# A minibinder at the surface of bacterial shikimate kinase

The binder covered a surface of shikimate kinase with two largely nonpolar flanks. One was a helical stretch rich in leucine and isoleucine, and the other was built around a phenylalanine in a loop. Between them lay a more polar centre containing lysine, histidine and glutamate.

Target sequence: MRLLFIYGPVASGKLTIARLVAERTGLPLFHNHLVVDAVAAVFPFGSQEFIRLRERFWIETISTAAEVGQSLIFTFAPEPTVADDFPARVSRLVEAMGGEVIFVALDVEPDEQERRLVDPTRLAFGKLRSPEILRDLRNSMAVCMQAMPQPTMRFDTGATTPEQAADAILQIMKRVKRITAPSASAG

Starting minibinder, 64 residues: MSEVLKKALKEIFKYPVMAAVIFKKYKDELSDEDKEELKDKVFEMAEFYDDGPYIKKSFLKALK

This is the structural model for those sequences.
């Protein structure tokens, strides 16, 4: 089995690219907010219980998929409440069961990220943003991104279309020694 | 700005996902003006995180 682990900051295009890959491969898409919604239904968002259970749901779902040989796509936004070693633990558990993790890093230039976040009805706010806040947030995001494992692939989504990124991901997935084509029922 | 407001902002910006939980820790020490300023800063910050809508919703709930 293979885990496609797509990660990046907000507005980097994670879900758009993940959906294109899922459509072309038939692989299930396990995006972060599925778990957030499940846990936040019971425990306050950002509580200790939420943070612990969010990780447990991620680990249990991925580990069960690895046990039964089910390949999947996972999307992830690095941020300070996630344990620094979480991606490495995911790699170890998948590899211990004979699977492979393909890390795909998405980047977006700060100016392009802001354009994607700015709603036309919010343009009055775009020039009022605090420079100190923006710098601190970018630094925190960079630290979280730097803590990630060495990626198999990296895309600047300001320079690469979602379709081009999805095509490149599919080419890497075709080169697997142990697994048939990603769209095949590996069962 | 008050020292409590500065402290709350510093902690929230370090752990944006925990904004509502951290706010509850300081809620009784903040004036209504400080709570409004904190909300404005947290909402600006939240735009930079995938969890931004969840940060905002949980923060509004904690204000009540």
């Amino acid at each position: 089995m293979r885990l496609l682990f797509i990660y990046g900051p907000v507005a980097s295009g994670k879900l758009t690219i993940a959906r294109l890959v899922a459509e072309r491969t038939g692989l299930p898409l396990f995006h972060n907010h599925l778990v957030v919604d499940a846990v936040a239904a019971v425990f306050p968002f950002g509580s200790q219980e939420f943070i612990r259970l969010r990780e447990r749901f991620w680990i249990e779902t991925i580990s069960t998929a690895a046990e039964v040989g089910q390949s999947l796509i996972f999307t992830f936004a690095p941020e300070p409440t996630v344990a620094d070693d979480f991606p490495a633990r995911v790699s170890r558990l998948v590899e211990a069961m004979g699977g492979e993790v393909i890390f795909v890093a998405l980047d977006v230039e700060p100016d392009e990220q802001e354009r994607r976040l700015v709603d036309p009805t919010r343009l009055a706010f775009g020039k009022l943003r605090s420079p100190e806040i923006l710098r601190d947030l970018r630094n925190s995001m960079a630290v979280c991104m730097q803590a990630m494992p060495q990626p198999t692939m990296r895309f600047d989504t300001g320079a690469t279309t979602p379709e081009q990124a999805a095509d490149a991901i599919l080419q890497i997935m075709k080169r697997v020694k142990r697994i048939t084509a990603p769209s095949a029922s590996a069962g | 700005m008050s020292e409590v407001l500065k402290k709350a902002l510093k902690e929230i910006f370090k752990y944006p996902v925990m904004a509502a939980v951290i706010f509850k820790k300081y809620k009784d020490e903040l004036s209504d003006e400080d709570k409004e300023e904190l909300k404005d800063k947290v909402f600006e910050m939240a735009e930079f995180y995938d969890d931004g809508p969840y940060i905002k919703k949980s923060f509004l709930k904690a204000l009540k």

All structures and shifts in binding described here were computed from modelled interfaces, and none was measured. Each mutant was made from the best design so far and compared with it. Changes always refer to the binder, and residues of the target are identified as such.

## The third and fourth binder helices

Predicted binding was greatly reduced for p.Val21Lys/p.Glu44Tyr/p.Glu47Met/p.Asp50Gln. In the starting binder, Val21 rested against target Ser47, Glu44 hydrogen-bonded to the backbone of target Ser130, and Asp50 formed a salt bridge with target Lys14, while Glu47 only grazed the surface. The mutant could not be placed reliably on the target. Removing the acidic groups may have cost it polar anchors, but no single change could be blamed.

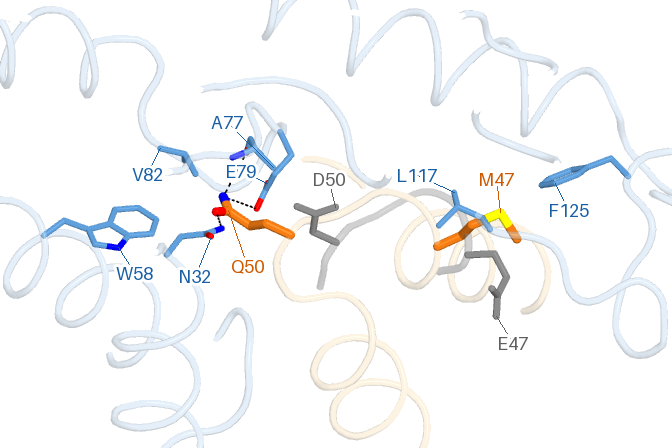
Binder changes p.Asp50Gln/p.Glu47Met near target Asn32, Ala77, Glu79 and Leu117, with old side chains in gray, new ones in orange and target residues in blue. These views use one predicted model apiece and draw its polar contacts as dashes; the text follows the consensus of the predictions, so the two can differ.

The single change p.Ile55Lys was also expected to hurt badly. Ile55, in the fourth helix, had brushed target Phe45, and the lysine lay more fully against that ring. Other contacts rearranged, with binder Val17 losing target Thr81 and binder Val21 losing target Ser47. Placing a charge against a nonpolar patch may have cost more than the added contact returned.

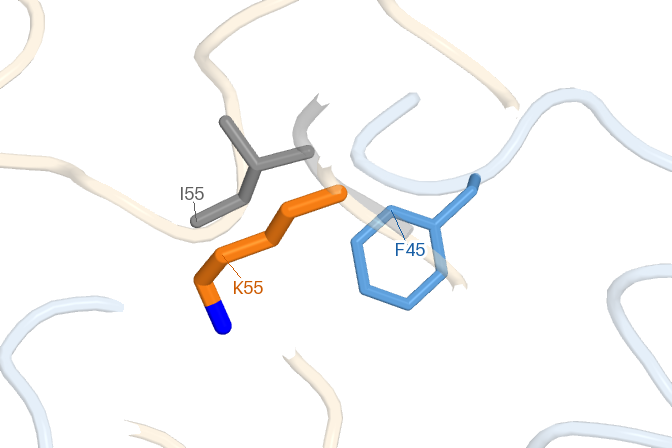
Binder change p.Ile55Lys beside target Phe45.

With p.Met45Arg/p.Glu47Asn/p.Tyr49Ile/p.Ser58Asp, predicted binding was reduced. Arg45 and Ile49 kept their predecessors' contact with target Leu137, and the arginine also reached target Ile133. Asp58 added a hydrogen bond to the backbone of target Phe45, while Asn47 stayed peripheral. These contacts did not explain the decline, although holding a charged arginine beside aliphatic side chains was one possible cost.

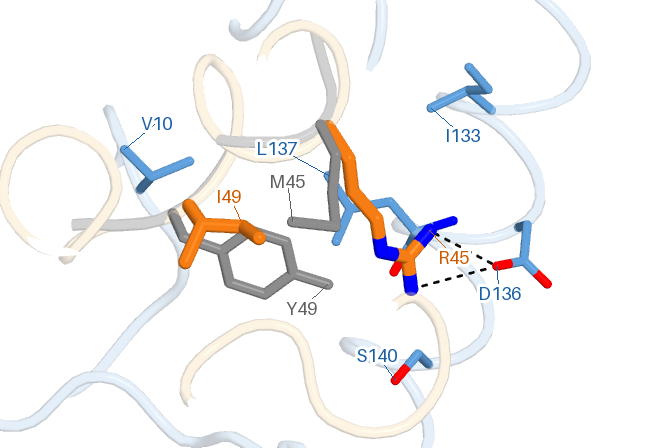
Binder changes p.Met45Arg/p.Tyr49Ile with target Ile133, Asp136 and Leu137.

## The two nonpolar flanks

The pair p.Met18Leu/p.Phe48Leu reduced predicted binding. Phe48, at the end of the third helix, had sat among target Leu117, Leu134, Leu137 and Met141, whereas the smaller leucine reached only the first two. On the opposite flank, Leu18 kept target Thr81 but exchanged target Ile51 for Gly46. Both replacements had less reach, so poorer filling of either site could have been responsible.

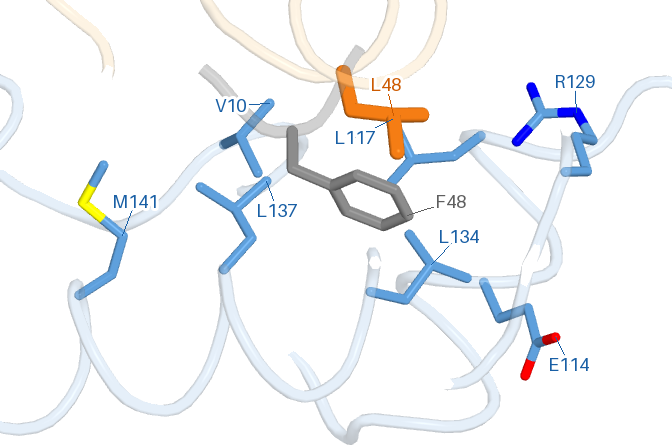
Binder change p.Phe48Leu among target Leu117, Leu134, Leu137 and Met141.

Predicted binding was also reduced by p.Met18Glu alone. In this loop position, glutamate preserved the methionine's contacts with target Ile51 and Thr81 and added a hydrogen bond to target Gln48, while binder Val21 lost target Ser47. The new bond probably did not repay the cost of drawing a carboxylate out of water and against an isoleucine.

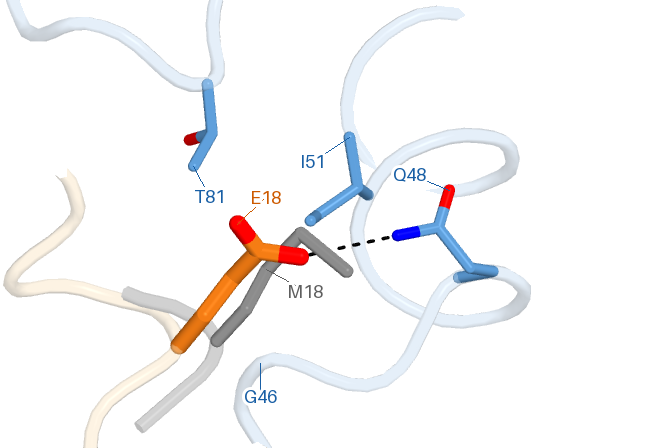
Binder change p.Met18Glu with target Gln48, Ile51 and Thr81.

The mutant p.Phe13Leu/p.Glu47Ile/p.Phe48Tyr/p.Ile55Ser was expected to hurt binding. Leu13 kept target Ile133 and added target Asp136, and Ile47 settled against target Leu117, Leu123 and Leu128. Tyr48 lost target Met141, and Ser55 made only glancing contact. The whole binder also shifted, and its Asp50 no longer formed the salt bridge with target Lys14. That loss may have outweighed the new packing, though the four changes could not be separated.

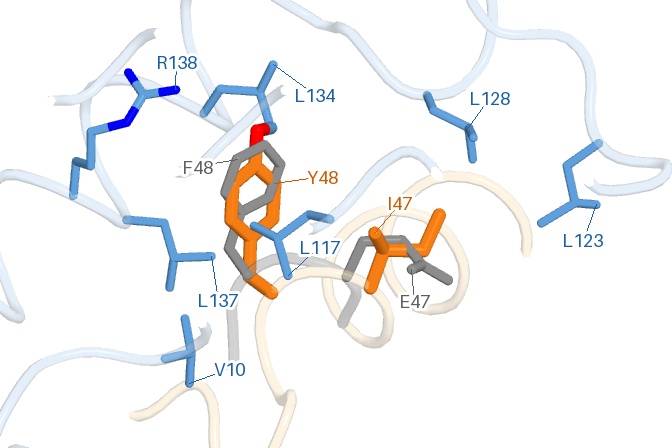
Binder changes p.Phe48Tyr/p.Glu47Ile with target Leu117, Leu123, Leu128, Leu134 and Leu137.

## The binder loops and the polar centre

For p.Val17Thr/p.Asp50Ala, predicted binding was reduced. Thr17 stayed against target Phe45 and Thr81 but lacked the valine's contact with target Glu79. Ala50 could not pair with target Lys14 and also gave up close packing against target Val10 and Ala77. The missing salt bridge was a plausible cause, but this mutant did not isolate it.

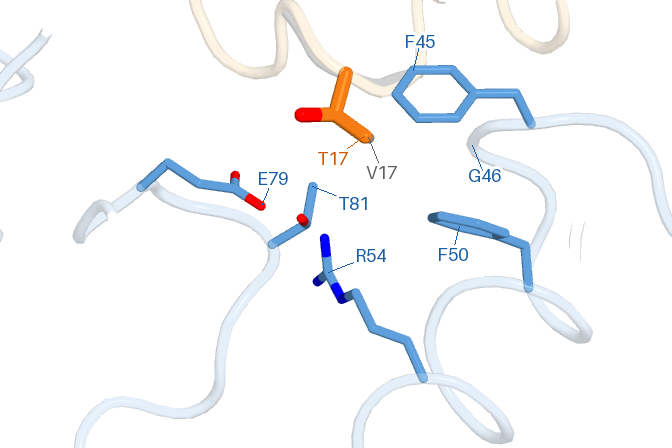
Binder change p.Val17Thr with target Phe45, Glu79 and Thr81.

A large reduction in predicted binding followed p.Tyr49Leu/p.Ile55Trp. Previously, Tyr49 had lain against target Leu137 and Ile55 at the edge of target Phe45. No dependable binding arrangement emerged for the mutant, so its contacts were unknown. The bulky tryptophan may have been hard to accommodate, but an effect of losing the tyrosine could not be excluded.

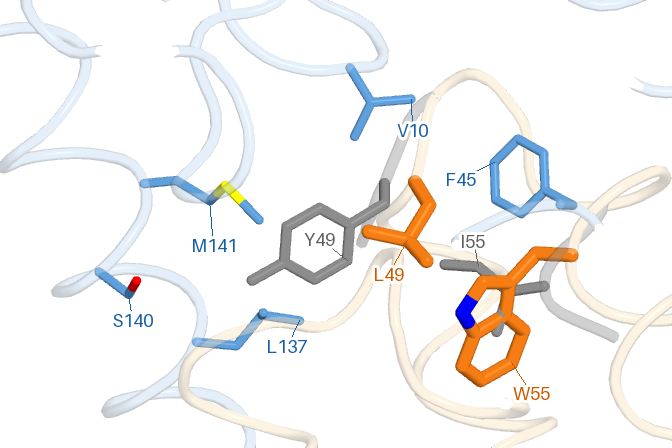
Binder changes p.Tyr49Leu/p.Ile55Trp with target Phe45, Leu137 and Met141.

The change p.Tyr15Phe left predicted binding essentially unchanged and was not kept. Phenylalanine covered target Pro80 and Thr81 just as tyrosine had. The ring therefore seemed to supply the useful contact from this loop position, with the hydroxyl adding little.

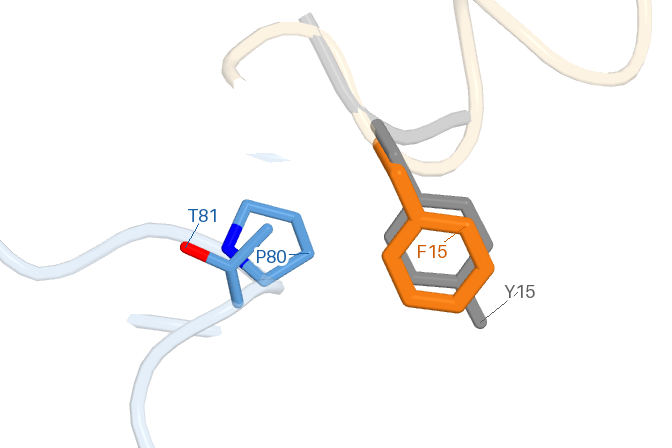
Binder change p.Tyr15Phe against target Pro80 and Thr81.

Combining p.Glu47His/p.Asp50Ala reduced predicted binding. His47 reached target Leu123, and the backbone of Ala50 hydrogen-bonded to target His33, but the salt bridge to target Lys14 was gone. Every mutant lacking an acid at binder position 50 had now fared worse. This suggested that the charge mattered, although other changes had always accompanied its removal.

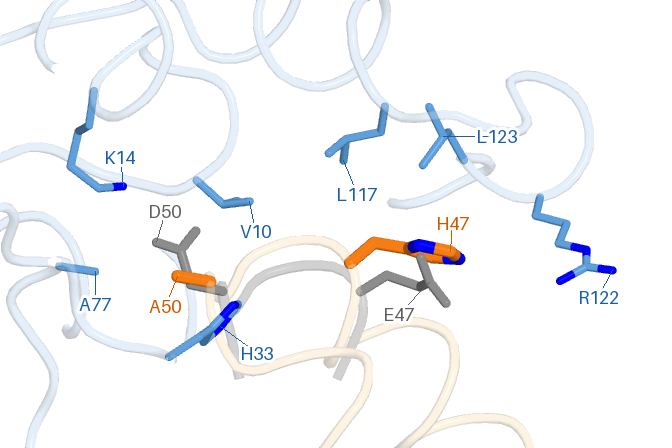
Binder changes p.Asp50Ala/p.Glu47His with target Lys14, His33 and Leu123.

Predicted binding was sharply reduced by p.Asp50Glu/p.Tyr54Gly. Glu50 retained both the salt bridge to target Lys14 and the contact with target Ala77. Tyr54, in the fourth helix, had spanned target His33, Val36, Asp37 and Phe45 and hydrogen-bonded to that aspartate, whereas glycine hardly reached the surface. Binder Asp51 also lost its hydrogen bond to target His33. Removal of the tyrosine was the likelier cause, particularly as glycine tends to destabilize helices, but the longer acid may have contributed.

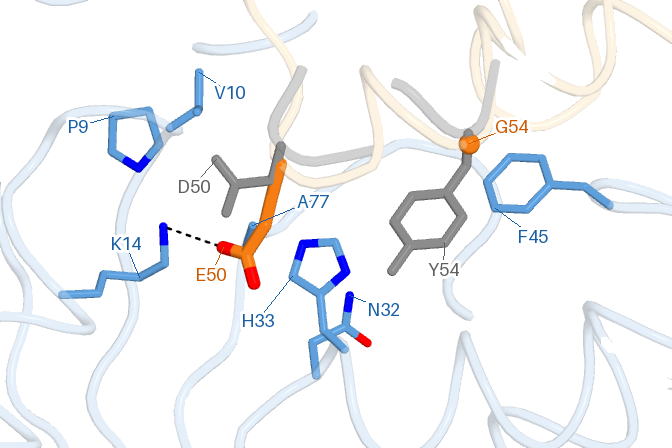
Binder changes p.Asp50Glu/p.Tyr54Gly with target Lys14, His33, Phe45 and Ala77.

## The binder's outer surface and the target's helical flank

With p.Asp32Glu, predicted binding was about the same, and the starting design was retained. Neither acid made lasting contact with the target from this position in the third helix. The result fitted a conservative change away from the interface.

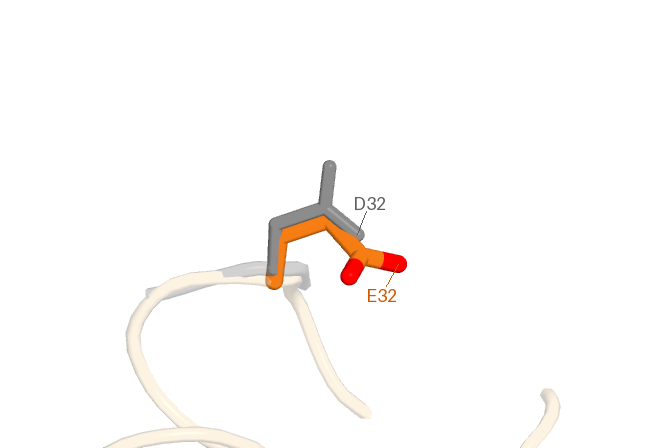
Binder change p.Asp32Glu, with no target residue near enough to be drawn.

The changes p.Val21Leu/p.Phe48Met were expected to hurt. Leu21, in the second helix, only skimmed target Gly46 and Ser47, where valine had sat firmly against the serine. Met48 held target Leu134 and Leu137 but lost target Leu117 and Met141. Like leucine and tyrosine before it, methionine covered less of this patch than phenylalanine, a possible explanation even though none of the three was tested alone.

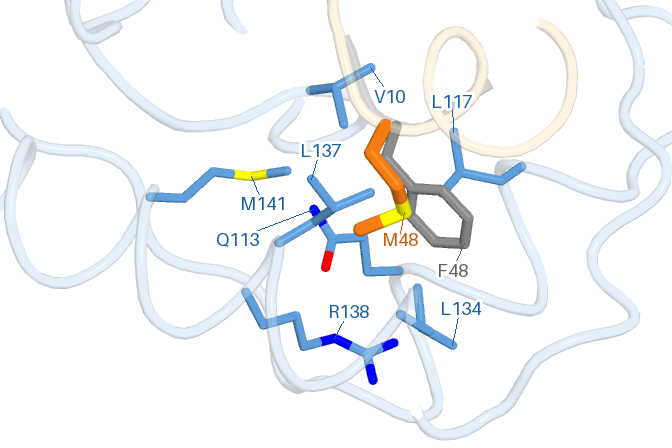
Binder change p.Phe48Met among target Leu117, Leu134, Leu137 and Met141.

Predicted binding was improved by p.Phe13Val/p.Glu47Gln, and this mutant became the best design so far. Phe13, in the first helix, had contacted target Ile133, while the smaller valine met both target Ile133 and Leu137. Binder Leu9 now reached target Ile133 too, and binder Lys41 hydrogen-bonded to target Ser130. Gln47 remained marginal. Removing the ring may have let the binder settle closer to this flank, although the gain belonged to the two changes together.

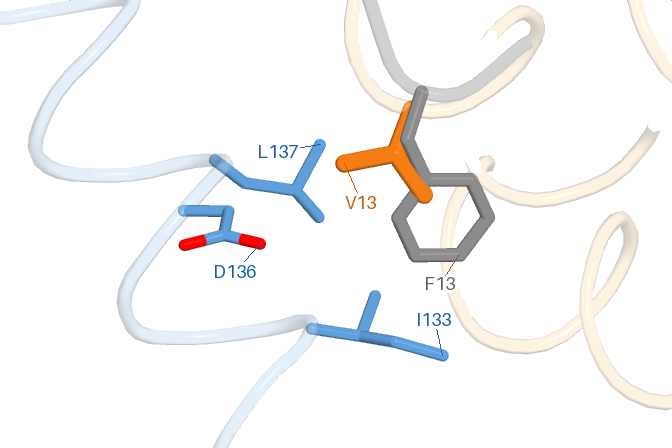
Binder change p.Phe13Val with target Ile133, Asp136 and Leu137.

## Around target Phe45 and Glu79

On this new background, p.Val17Thr improved predicted binding and was carried forward. Threonine, similar in shape to valine, kept the contacts with target Phe45 and Thr81 and formed a hydrogen bond to target Glu79. Binder Tyr49 also bonded to that glutamate, and the negative charge of binder Asp51 was no longer close to it. Better polar partners for the target's carboxylate could explain the gain. The result also pointed toward p.Asp50Ala as the harmful part of the earlier pairing with p.Val17Thr, though the backgrounds differed.

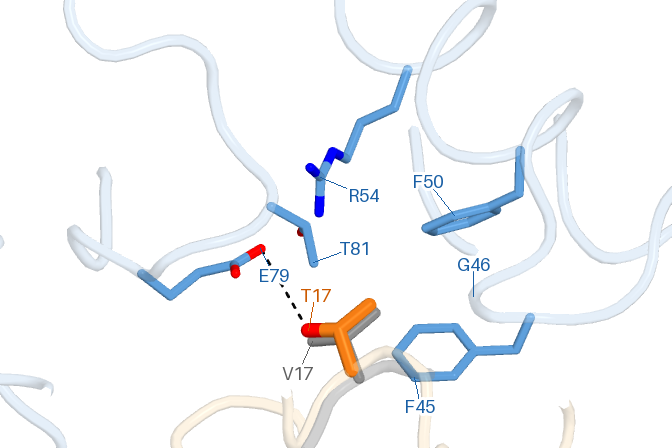
Binder change p.Val17Thr near target Phe45, Arg54, Glu79 and Thr81.

Adding p.Ser58Phe reduced predicted binding, so serine was retained. Ser58, in the fourth helix, had lightly touched target Phe45, whereas the new ring lay across target Ala40, Pro44 and Phe45. Further contacts appeared elsewhere, although binder Met45 lost target Ile133. The contacts offered no clear reason for the result, and a broader footprint was not enough to help here.

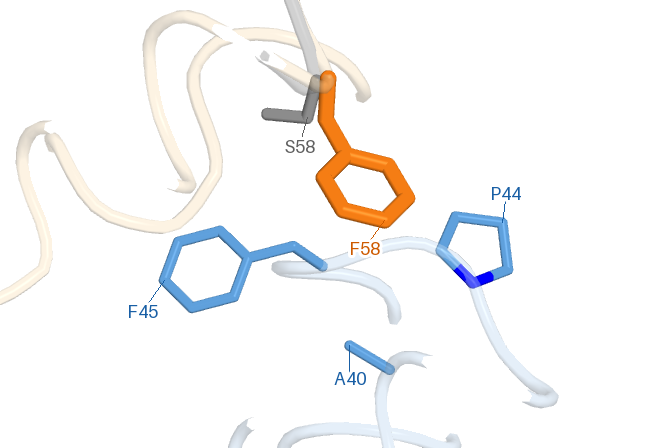
Binder change p.Ser58Phe with target Ala40, Pro44 and Phe45.

The mutant p.Thr17Val/p.Gln47Glu/p.Tyr49Met/p.Lys64Gln was expected to help binding and became the best design so far. Its first two changes restored starting residues. The hydrogen bonds from binder positions 17 and 49 to target Glu79 disappeared, and Val17 again packed against that residue. Met49 lay against target Leu137 and Met141, where tyrosine had bridged target Glu79 and Met141. Glu47 stayed at the margin, and position 64 had no lasting contact before or after. A flexible, nonpolar methionine may have suited the helical flank better, but its contribution was not isolated.

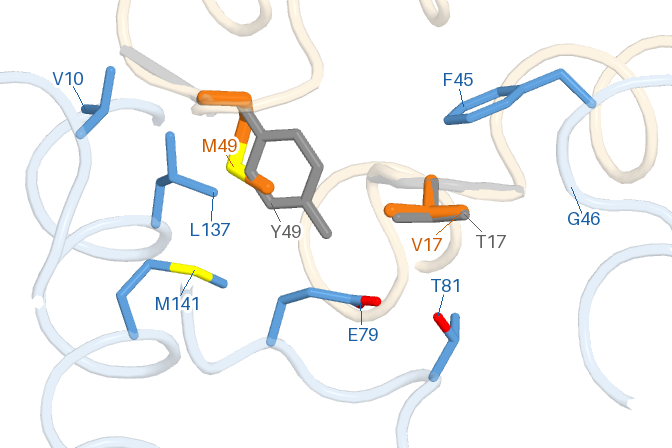
Binder changes p.Thr17Val/p.Tyr49Met with target Phe45, Glu79, Thr81, Leu137 and Met141.

## The first binder helix at target Ile133

Predicted binding was effectively unchanged by p.Leu9Met, which was not adopted. Methionine rested on target Ile133 as leucine had, while binder Glu44 lost its packing against target Ser130. The position appeared to accept either nonpolar side chain.

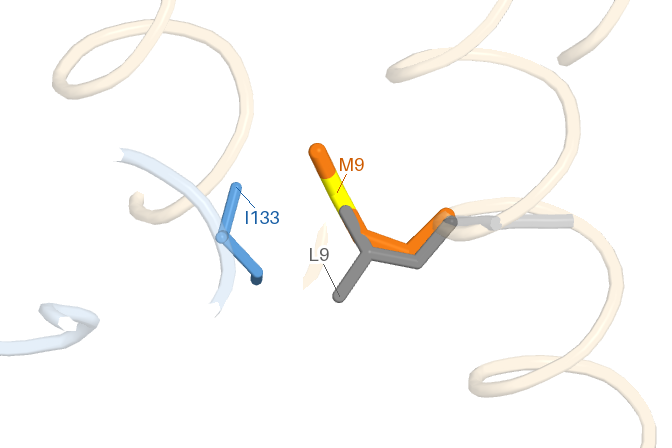
Binder change p.Leu9Met beside target Ile133.

## The interface as a whole

The best design overall was the one produced by p.Thr17Val/p.Gln47Glu/p.Tyr49Met/p.Lys64Gln. After the reversions, it differed from the start only by p.Phe13Val/p.Tyr49Met/p.Lys64Gln. Its predicted binding was greatly improved over the starting design, and its interface was modelled with confidence.

Final sequence: MSEVLKKALKEIVKYPVMAAVIFKKYKDELSDEDKEELKDKVFEMAEFMDDGPYIKKSFLKALQ

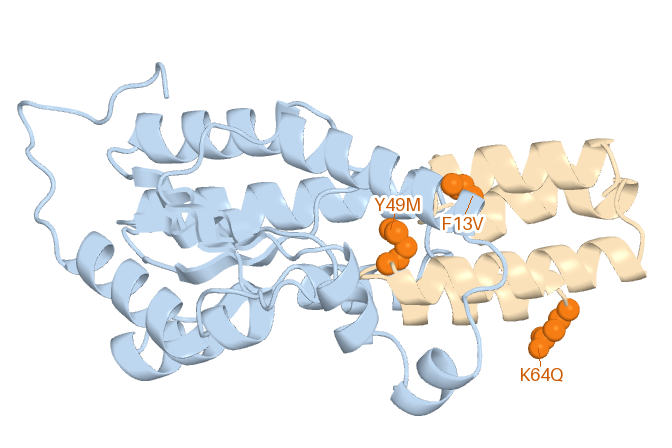
The whole final complex, with the target in pale blue, the binder in pale orange and side chains that differ from the start as orange spheres.

On the helical flank, the predictions favored nonpolar side chains of well-matched size. Binder Phe48 lay among target Leu117, Val118, Leu128 and Leu134 in the final model, and every mutant that replaced it fared worse. A compact Val13, leucine or methionine at position 9, and methionines at 45 and 49 together covered target Ile133, Leu137 and Met141, although the support for Val13 and Met49 came from combined changes. Binder Lys41 and Glu44 bordered this patch with hydrogen bonds to target Ser130.

In the centre, the favored designs kept binder Asp50 paired with target Lys14, binder Asp51 bonded to target His33, and binder Tyr54 both packed against target Phe45 and bonded to target Asp37. On the other flank, the predictions favored an aromatic ring at binder position 15, a small branched valine or threonine at 17, and methionine at 18. They argued against glutamate at 18, lysine at 55 and phenylalanine at 58, each of which reduced predicted binding on its own despite making new contacts, and against combinations that removed the ring at 48, the acid at 50 or the tyrosine at 54.